The target is a DUF6884 domain-containing protein from Catenulisporales, and the sequence used here may represent just one of its domains.

Target sequence: MATSTAASIILVGDGTAQLSEPVAARDLYVSPLFASRRAQAEESGVPWFVVSGRWGLIDPDEVIAPYSFSFTQQSVNYRRAWGRFVAEQLCLVASVGRDTVVEINAGGAYAAALVNPIQYLGAQVRRATVDANGAGHEPR

The starting design is a 68-residue minibinder: MRRKKLEKWLRLFRRALRILERELGGNPEDERRFLASFRDWFELRLEADGFSEEDIEEFIREFEEELR

Computed backbone of the complex, before any changes:
Amino acid sequence: MATSTAASIILVGDGTAQLSEPVAARDLYVSPLFASRRAQAEESGVPWFVVSGRWGLIDPDEVIAPYSFSFTQQSVNYRRAWGRFVAEQLCLVASVGRDTVVEINAGGAYAAALVNPIQYLGAQVRRATVDANGAGHEPR
Amino acid sequence: MRRKKLEKWLRLFRRALRILERELGGNPEDERRFLASFRDWFELRLEADGFSEEDIEEFIREFEEELR
Repeated sequence: MATSTAASIILVGDGTAQLSEPVAARDLYVSPLFASRRAQAEESGVPWFVVSGRWGLIDPDEVIAPYSFSFTQQSVNYRRAWGRFVAEQLCLVASVGRDTVVEINAGGAYAAALVNPIQYLGAQVRRATVDANGAGHEPR
Repeated sequence: MRRKKLEKWLRLFRRALRILERELGGNPEDERRFLASFRDWFELRLEADGFSEEDIEEFIREFEEELR
């Protein structure tokens, strides 16, 4: 019917550039790419969460210590398990159903792990189009 | 009230264990890393939901017993 679907929930990928002390997750990641994705999510007015290979789904107000974790270095099976786990976390903290549109604003490895498990919950999944290798403009 | 909240969290943990077995079975390093992250996440969420340190310790022991 309508071709435009507004997001109901936004997932924002974490980043490796982090402050050096525990802070709320929204403030922990300091790359220009994260800052842009955070700003977009906050302007939307809908609930948003960080996704992290280390933690899964993180509430933006949760205090998190800086950490190191490489999601892309994990096995395919690990990344698949992670995606299913994040979908379970999402169901616990949000209402997810056929009217839900989840926007994934994260790198390609995160998005690839999340699409199928979130669609299995019945939600629509939308992700930003991958562009060139520009860090500040790449939704990956 | 707290017991009902705990049941929701325990169901999530049991689903996570099934995911671990199905997807990560036979790879001990992946299993350990996933379980460690999952346990840490569980503690964080229990604190956020207002559970006491005593409740959290009890729940962690139950979780660790299910891993055996």

The site combines a helical face of the target, running from Asn77 to Val93, with neighbouring loops and strands. The helical face presents hydrophobic side chains, including Tyr78, Ala81, Phe85 and Leu92, alongside the charged Arg80, Arg84 and Glu88. The strands contribute Trp55 and Leu57, and the loops supply polar residues such as Arg54, Asp59, Glu62 and Ser75. The binder meets this surface with its first and second helices.

All structures and outcomes described here are computed, and none has been confirmed by experiment. Each variant is made from the current lead, the best design up to that point, and compared with it.

## R15K

Arg15, on the binder's first helix, lies against the target's Glu88 and forms a salt bridge with it. The R15K variant's affinity is estimated to be close to that of the starting design, which remains the current lead. Lysine makes the same contacts, suggesting that either positively charged side chain can serve this glutamate.

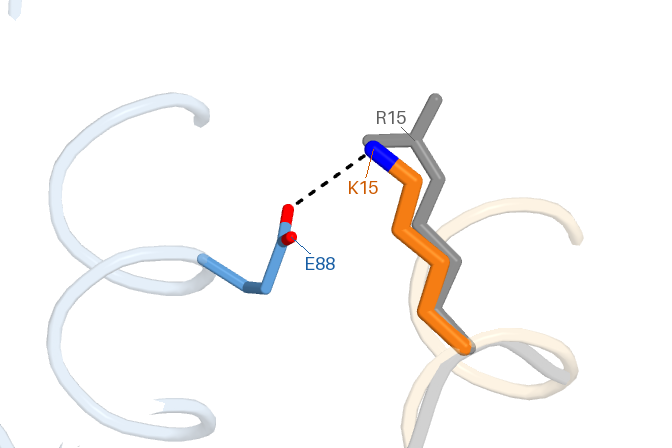
R15K beside target Glu88, with the old side chain in gray, the new one in orange and the target residue in blue. Dashes in these pictures mark polar contacts in a single prediction; the text counts only contacts that most of the models share.

## A48R

Ala48, on the binder's second helix, only grazes the target's Glu62. Under A48R, interaction with the target is predicted to be favoured, and the mutation is carried forward. Arg48 rests against target Asp59 and forms salt bridges with both Asp59 and Glu62. Its length and positive charge probably let it engage an acidic loop that a methyl group can hardly reach.

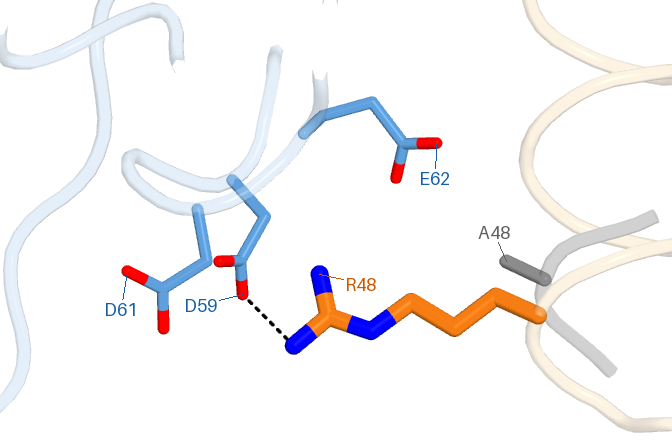
A48R with target residues Asp59, Asp61 and Glu62.

## S37E

Ser37, on the binder's second helix, hydrogen-bonds to the backbone of target Arg54. S37E gives a large loss of predicted affinity and is discarded. The variant cannot be placed reliably on the target, so its contacts are unknown. One possibility is that glutamate is too long for this spot and, unlike serine, cannot donate a hydrogen bond.

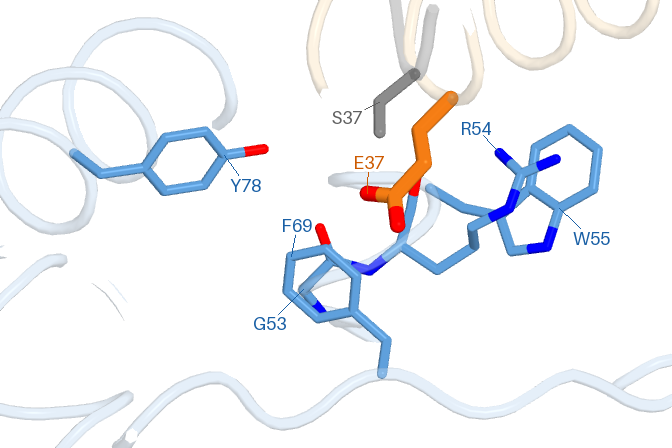
S37E superimposed on the earlier design's pose, with target Gly53, Arg54, Trp55, Phe69 and Tyr78.

## R33L

Arg33, on the binder's second helix, touches target Phe69, Gln74 and Tyr78 and hydrogen-bonds to Gln74. Predicted binding after R33L is on par with that of the current lead, so arginine stays. Leu33 touches only Tyr78, and the binder's Phe34 loses its own contact with that ring. The bond to Gln74 therefore seems dispensable.

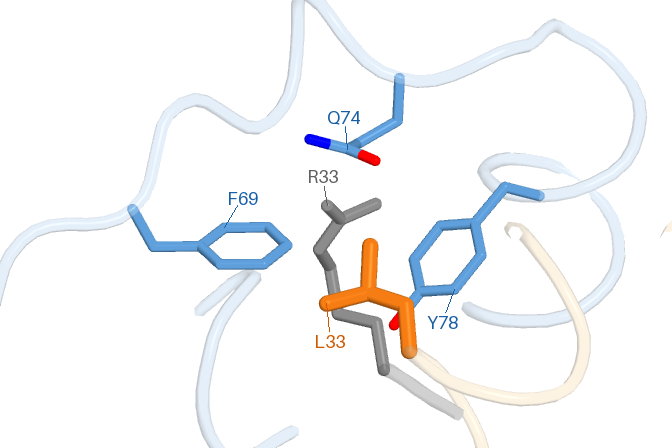
R33L with target residues Phe69, Gln74 and Tyr78.

## R22E

Arg22, on the binder's first helix, has no consistent partner, although in the starting design it sits near the target's Arg84. When R22E is modelled, the complex is stabilized, and this variant becomes the current lead. Glu22 forms a salt bridge with Arg84, and the binder's Glu23 gains contact with the same residue. The likely benefit is the exchange of a possible repulsion for an attraction.

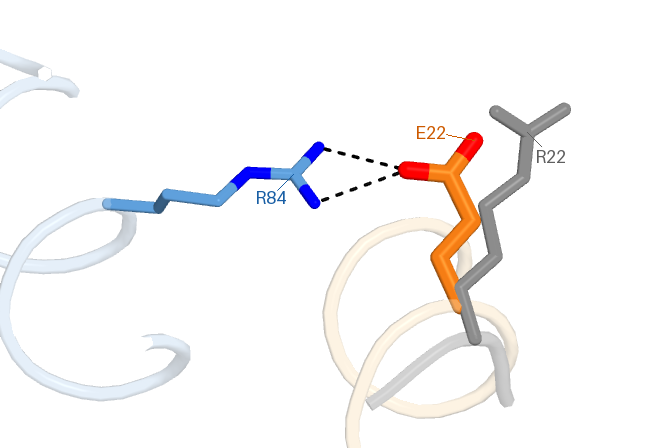
R22E beside target Arg84.

## S37N

S37N replaces the binder serine that hydrogen-bonds to the backbone of target Arg54. Carrying this mutation, the binder is predicted to bind better than the current lead, and asparagine is kept. Asn37 lies against Arg54 and hydrogen-bonds to both Arg54 and target Tyr78. A compact, neutral amide can donate and accept hydrogen bonds, which may explain why it suits a position where the longer, charged glutamate does not.

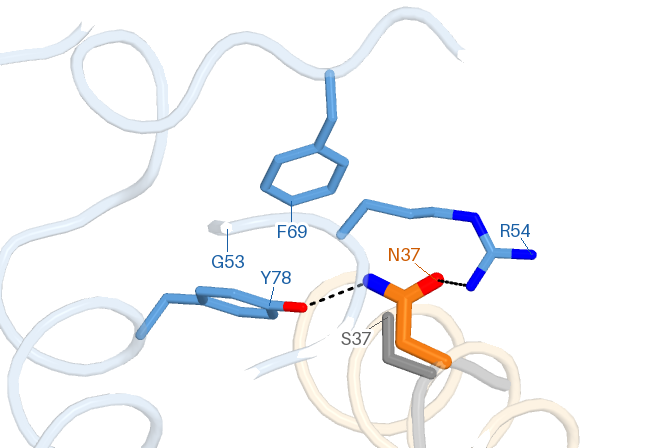
S37N with target residues Gly53, Arg54, Phe69 and Tyr78.

## R33Q and F34L

On the binder's second helix, Arg33 contacts target Phe69, Gln74 and Tyr78, while Phe34 rests on target Tyr78, Ala81 and Phe85. With R33Q and F34L together, affinity is estimated to be close to that of the current lead, and neither is kept. Gln33 loses Phe69 but still touches Tyr78 and hydrogen-bonds to Gln74 and Tyr78. Leu34 trades Phe85 for target Trp82. The new contacts may roughly balance those lost.

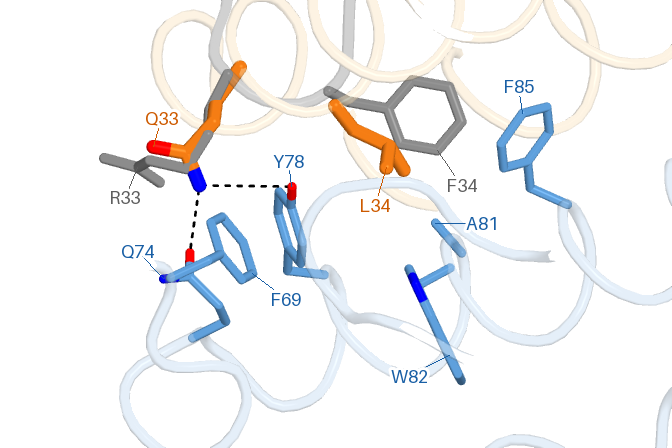
R33Q and F34L with target Phe69, Gln74, Tyr78, Ala81, Trp82 and Phe85.

## L35H

Leu35, on the binder's second helix, makes no lasting contact with the target. Under L35H, the interaction is expected to be essentially unaffected, and leucine is retained. His35 also finds no partner, as fits a position outside the interface. The salt bridge from binder Arg48 to target Asp59 disappears without evident cost.

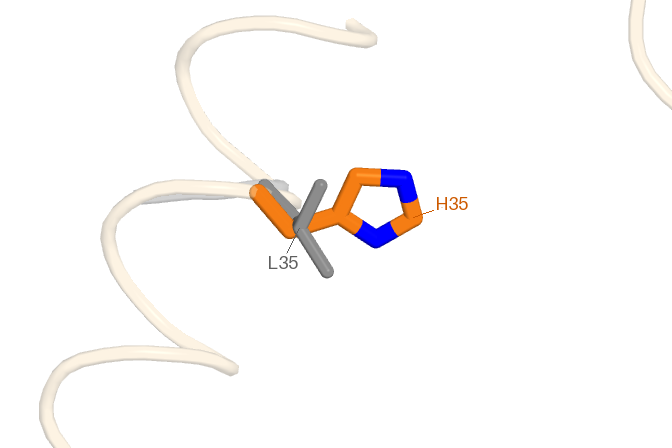
L35H, with no target residue near enough to be drawn.

## R15K revisited

In the current lead, binder Arg15 still pairs with target Glu88. R15K leaves predicted affinity about level in this background too, and is not adopted. Lysine again preserves both the packing and the salt bridge, so arginine's guanidinium group appears to offer nothing special here.

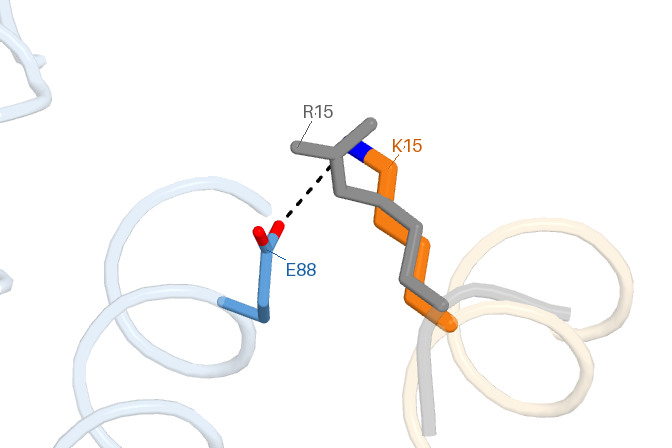
R15K beside target Glu88.

## I19Y and N37V

Ile19, on the binder's first helix, sits against target Ala81, Arg84 and Phe85, while binder Asn37 hydrogen-bonds to target Arg54 and Tyr78. Predicted binding after I19Y and N37V is far worse than that of the current lead, and both are dropped.

Tyr19 keeps Arg84 and gains packing and a hydrogen bond with target Glu88, but leaves Ala81 and Phe85. Val37, whose side chain cannot hydrogen-bond, merely brushes target Arg54 and Trp55. The lost hydrophobic packing, the lost hydrogen bonds or both could be responsible.

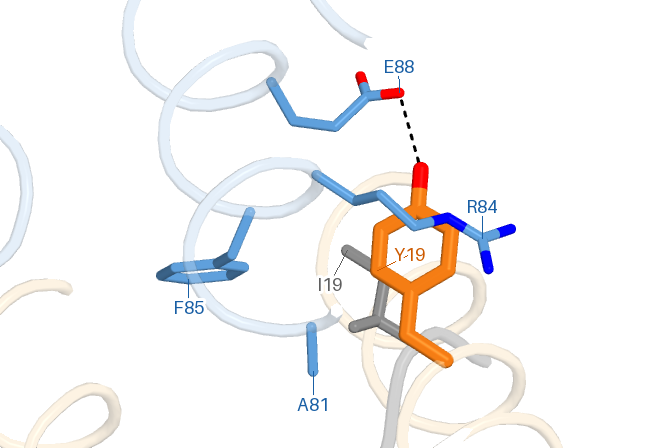
I19Y with target residues Ala81, Arg84, Phe85 and Glu88.

## D30E and R45Q

On the binder's second helix, Asp30 hydrogen-bonds to target Ser75 and touches Tyr78, and Arg45 forms a salt bridge with target Glu62. When D30E and R45Q are modelled, the complex is about as stable as before, and the current lead stands. Glu30 preserves aspartate's charge and contacts, whereas Gln45 disengages. The Arg45 bridge may be expendable because binder Arg48 also serves the acidic loop.

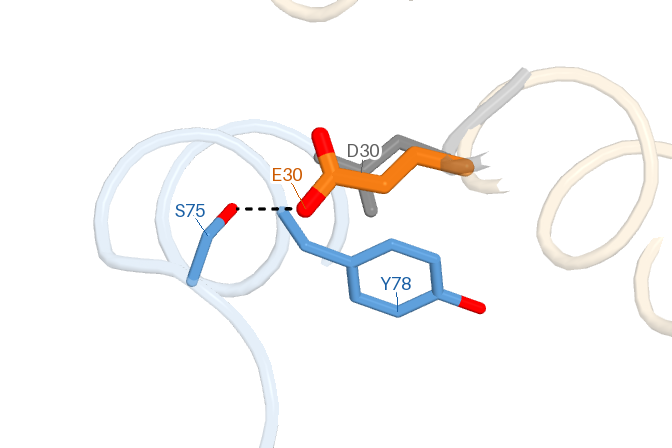
D30E with target Ser75 and Tyr78.

## D30R

D30R reverses the charge of the binder aspartate that meets target Ser75 and Tyr78. Carrying it, the binder is predicted to bind far worse than the current lead, so Asp30 remains. Arg30 loses the hydrogen bond and makes only glancing contact with either residue. Its bulk, its positive charge or both may be at fault.

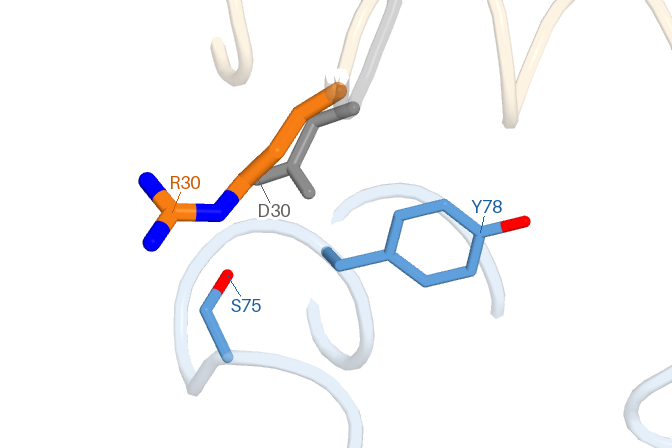
D30R with target Ser75 and Tyr78.

## D30N

D30N removes the charge of binder Asp30 while presenting nearly the same shape to target Ser75 and Tyr78. This variant's affinity is estimated to be lower than that of the current lead, and it is set aside. Asn30 keeps both contacts, so these do not explain the decline. The series points to a preference for negative charge, perhaps because Ser75 lies near the start of a target helix, where backbone amides create a partial positive charge.

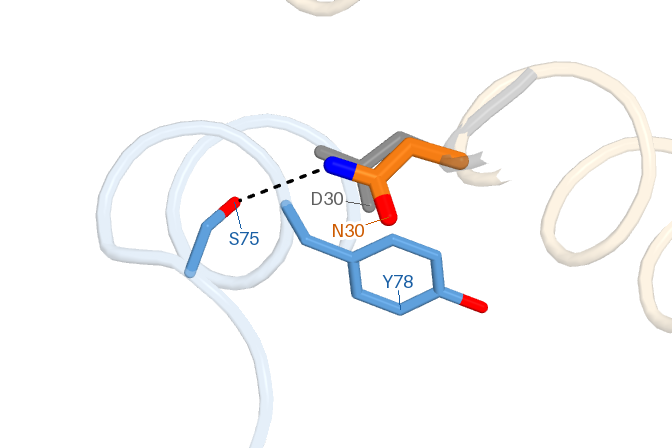
D30N with target Ser75 and Tyr78.

## R15K and F34L

Binder Arg15 pairs with target Glu88, and binder Phe34 lies on target Tyr78, Ala81 and Phe85. Under R15K and F34L, the interaction is predicted to be little changed, and the pair is not kept. Lys15 maintains the salt bridge, while Leu34 again exchanges Phe85 for target Trp82. Hydrophobic packing at position 34 apparently does not require an aromatic ring.

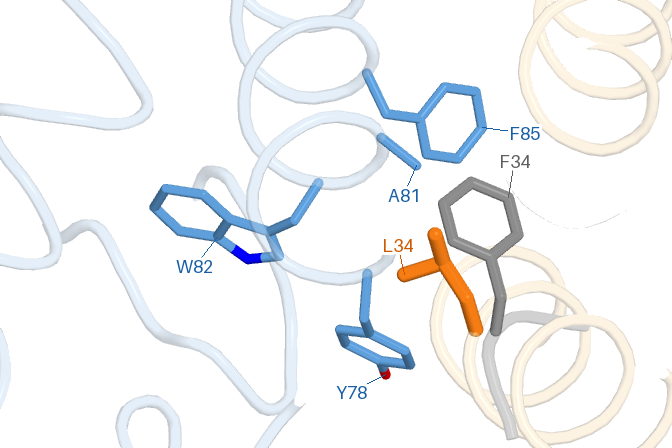
F34L with target Tyr78, Ala81, Trp82 and Phe85.

## R33L revisited

Binder Arg33 now lies against target Phe69 and Tyr78 and hydrogen-bonds to Gln74. R33L yields about the same predicted affinity, leaving the current lead in place. Leucine touches both rings but gives up the hydrogen bond, which suggests that arginine's polar tip adds little.

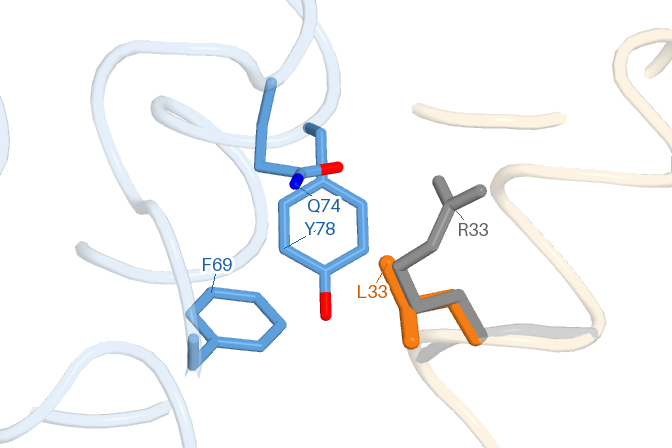
R33L beside target Phe69, Gln74 and Tyr78.

## F13M and R15K

On the binder's first helix, Phe13 has no regular contact with the target, while Arg15 pairs with target Glu88. Predicted binding after F13M and R15K is better than that of the current lead, and both are carried forward. Lys15 keeps the salt bridge, and Met13 gains no partner. Because R15K alone is neutral in this same background, the gain probably depends on F13M, alone or in concert with lysine. The contacts do not reveal why.

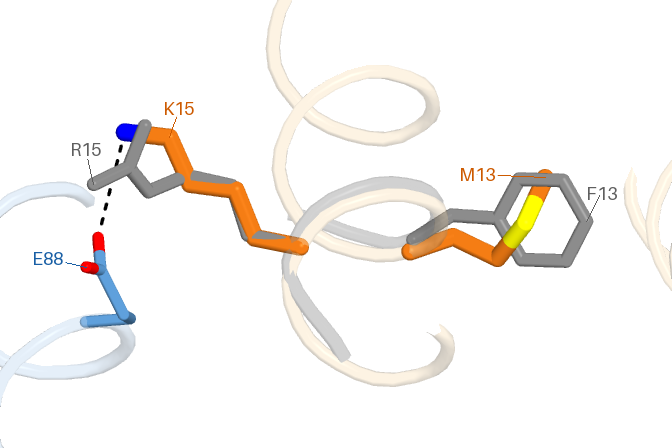
F13M and R15K, with target Glu88.

## L12I

Leu12, on the binder's first helix, rests against target Glu88 and Leu92. When L12I is modelled, the stability of the complex is essentially unchanged, and leucine stays. Ile12 keeps both contacts and adds target Phe85, which binder Ile19 and Trp41 now touch as well, while binder Arg45 regains its bridge to target Glu62. These gains may be offset by losses: Trp41 gives up its hydrogen bond to the backbone of target Leu57, and binder Leu44 and Arg48 no longer pack against target Glu62 and Asp59, respectively.

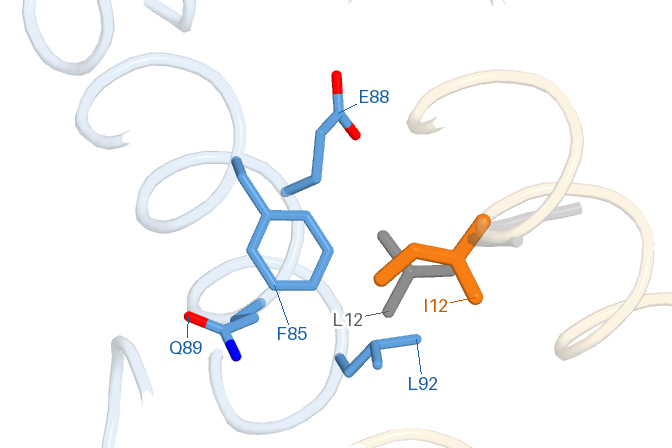
L12I with target Phe85, Glu88, Gln89 and Leu92.

## K15Y and R45L

Binder Lys15 forms a salt bridge with target Glu88, while in the current lead Arg45 only skims target Asp59, Glu62 and Val93. Carrying K15Y and R45L, the binder is expected to bind far worse, and both are rejected.

Tyr15 touches Glu88 without pairing charges, and Leu45 has no stable contact. Binder Trp41 gains target Phe85, but binder Arg48 loses its packing against Asp59. Removing two positive charges near acidic target residues is a plausible cause, although neither mutation is tested alone.

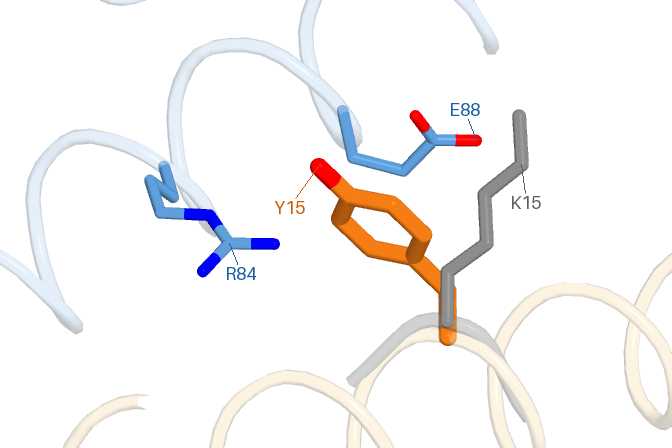
K15Y with target Arg84 and Glu88.

## L17V and F38M

Leu17, on the binder's first helix, has no persistent target contact, and Phe38, on the second, lies against target Phe85. With L17V and F38M, affinity is estimated to be higher than that of the current lead, and both are kept. Val17 still has no partner, Met38 retains Phe85, and binder Phe34 gains contact with target Trp82. The smaller valine and more flexible methionine may let the helices settle more closely onto the target, but their contributions cannot be separated.

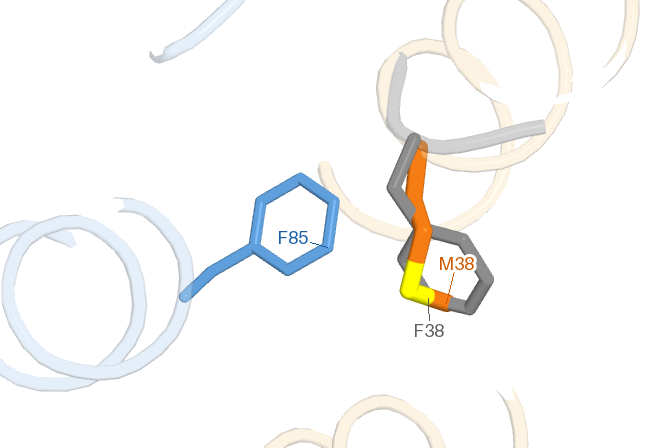
F38M beside target Phe85.

## The resulting design

The best design combines F13M, R15K, L17V, R22E, S37N, F38M and A48R. It is predicted to bind far better than the starting design, and its interface is modelled with confidence.

Final sequence: MRRKKLEKWLRLMRKAVRILEEELGGNPEDERRFLANMRDWFELRLERDGFSEEDIEEFIREFEEELR

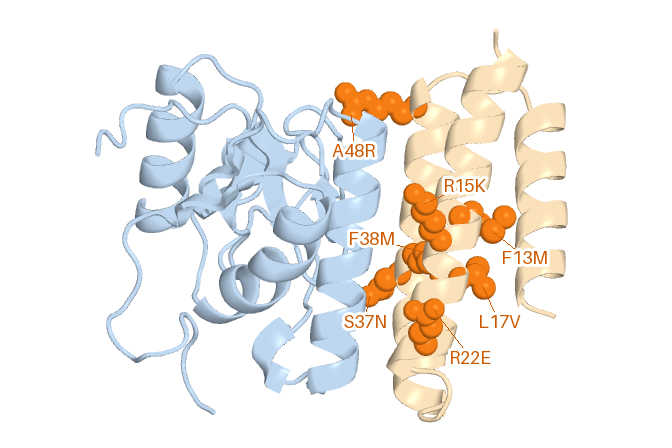
The final complex, with the target in pale blue, the binder in pale orange and side chains that differ from the start as orange spheres.

The predictions favour a hydrophobic centre bordered by matched polar groups. Binder Trp9, Leu12, Ile19, Leu24, Phe34, Met38 and Phe42 cover the target's helical face, while Trp41 and Leu44 meet target Trp55. Several of these are never mutated, so their importance is inferred from contacts alone. Isoleucine is tolerated at binder position 12, and leucine at 33 and 34.

Around this centre, the predictions favour lysine or arginine at binder position 15 for target Glu88, glutamate at 22 for target Arg84, and arginine at 48 for target Asp59 and Glu62. They also favour an acidic residue at binder position 30, beside target Ser75, and a small, neutral hydrogen-bonding residue at 37, where asparagine links target Arg54 and Tyr78. They disfavour asparagine and especially arginine at 30, glutamate at 37, and the pairs I19Y with N37V and K15Y with R45L, each of which removes polar links to the target.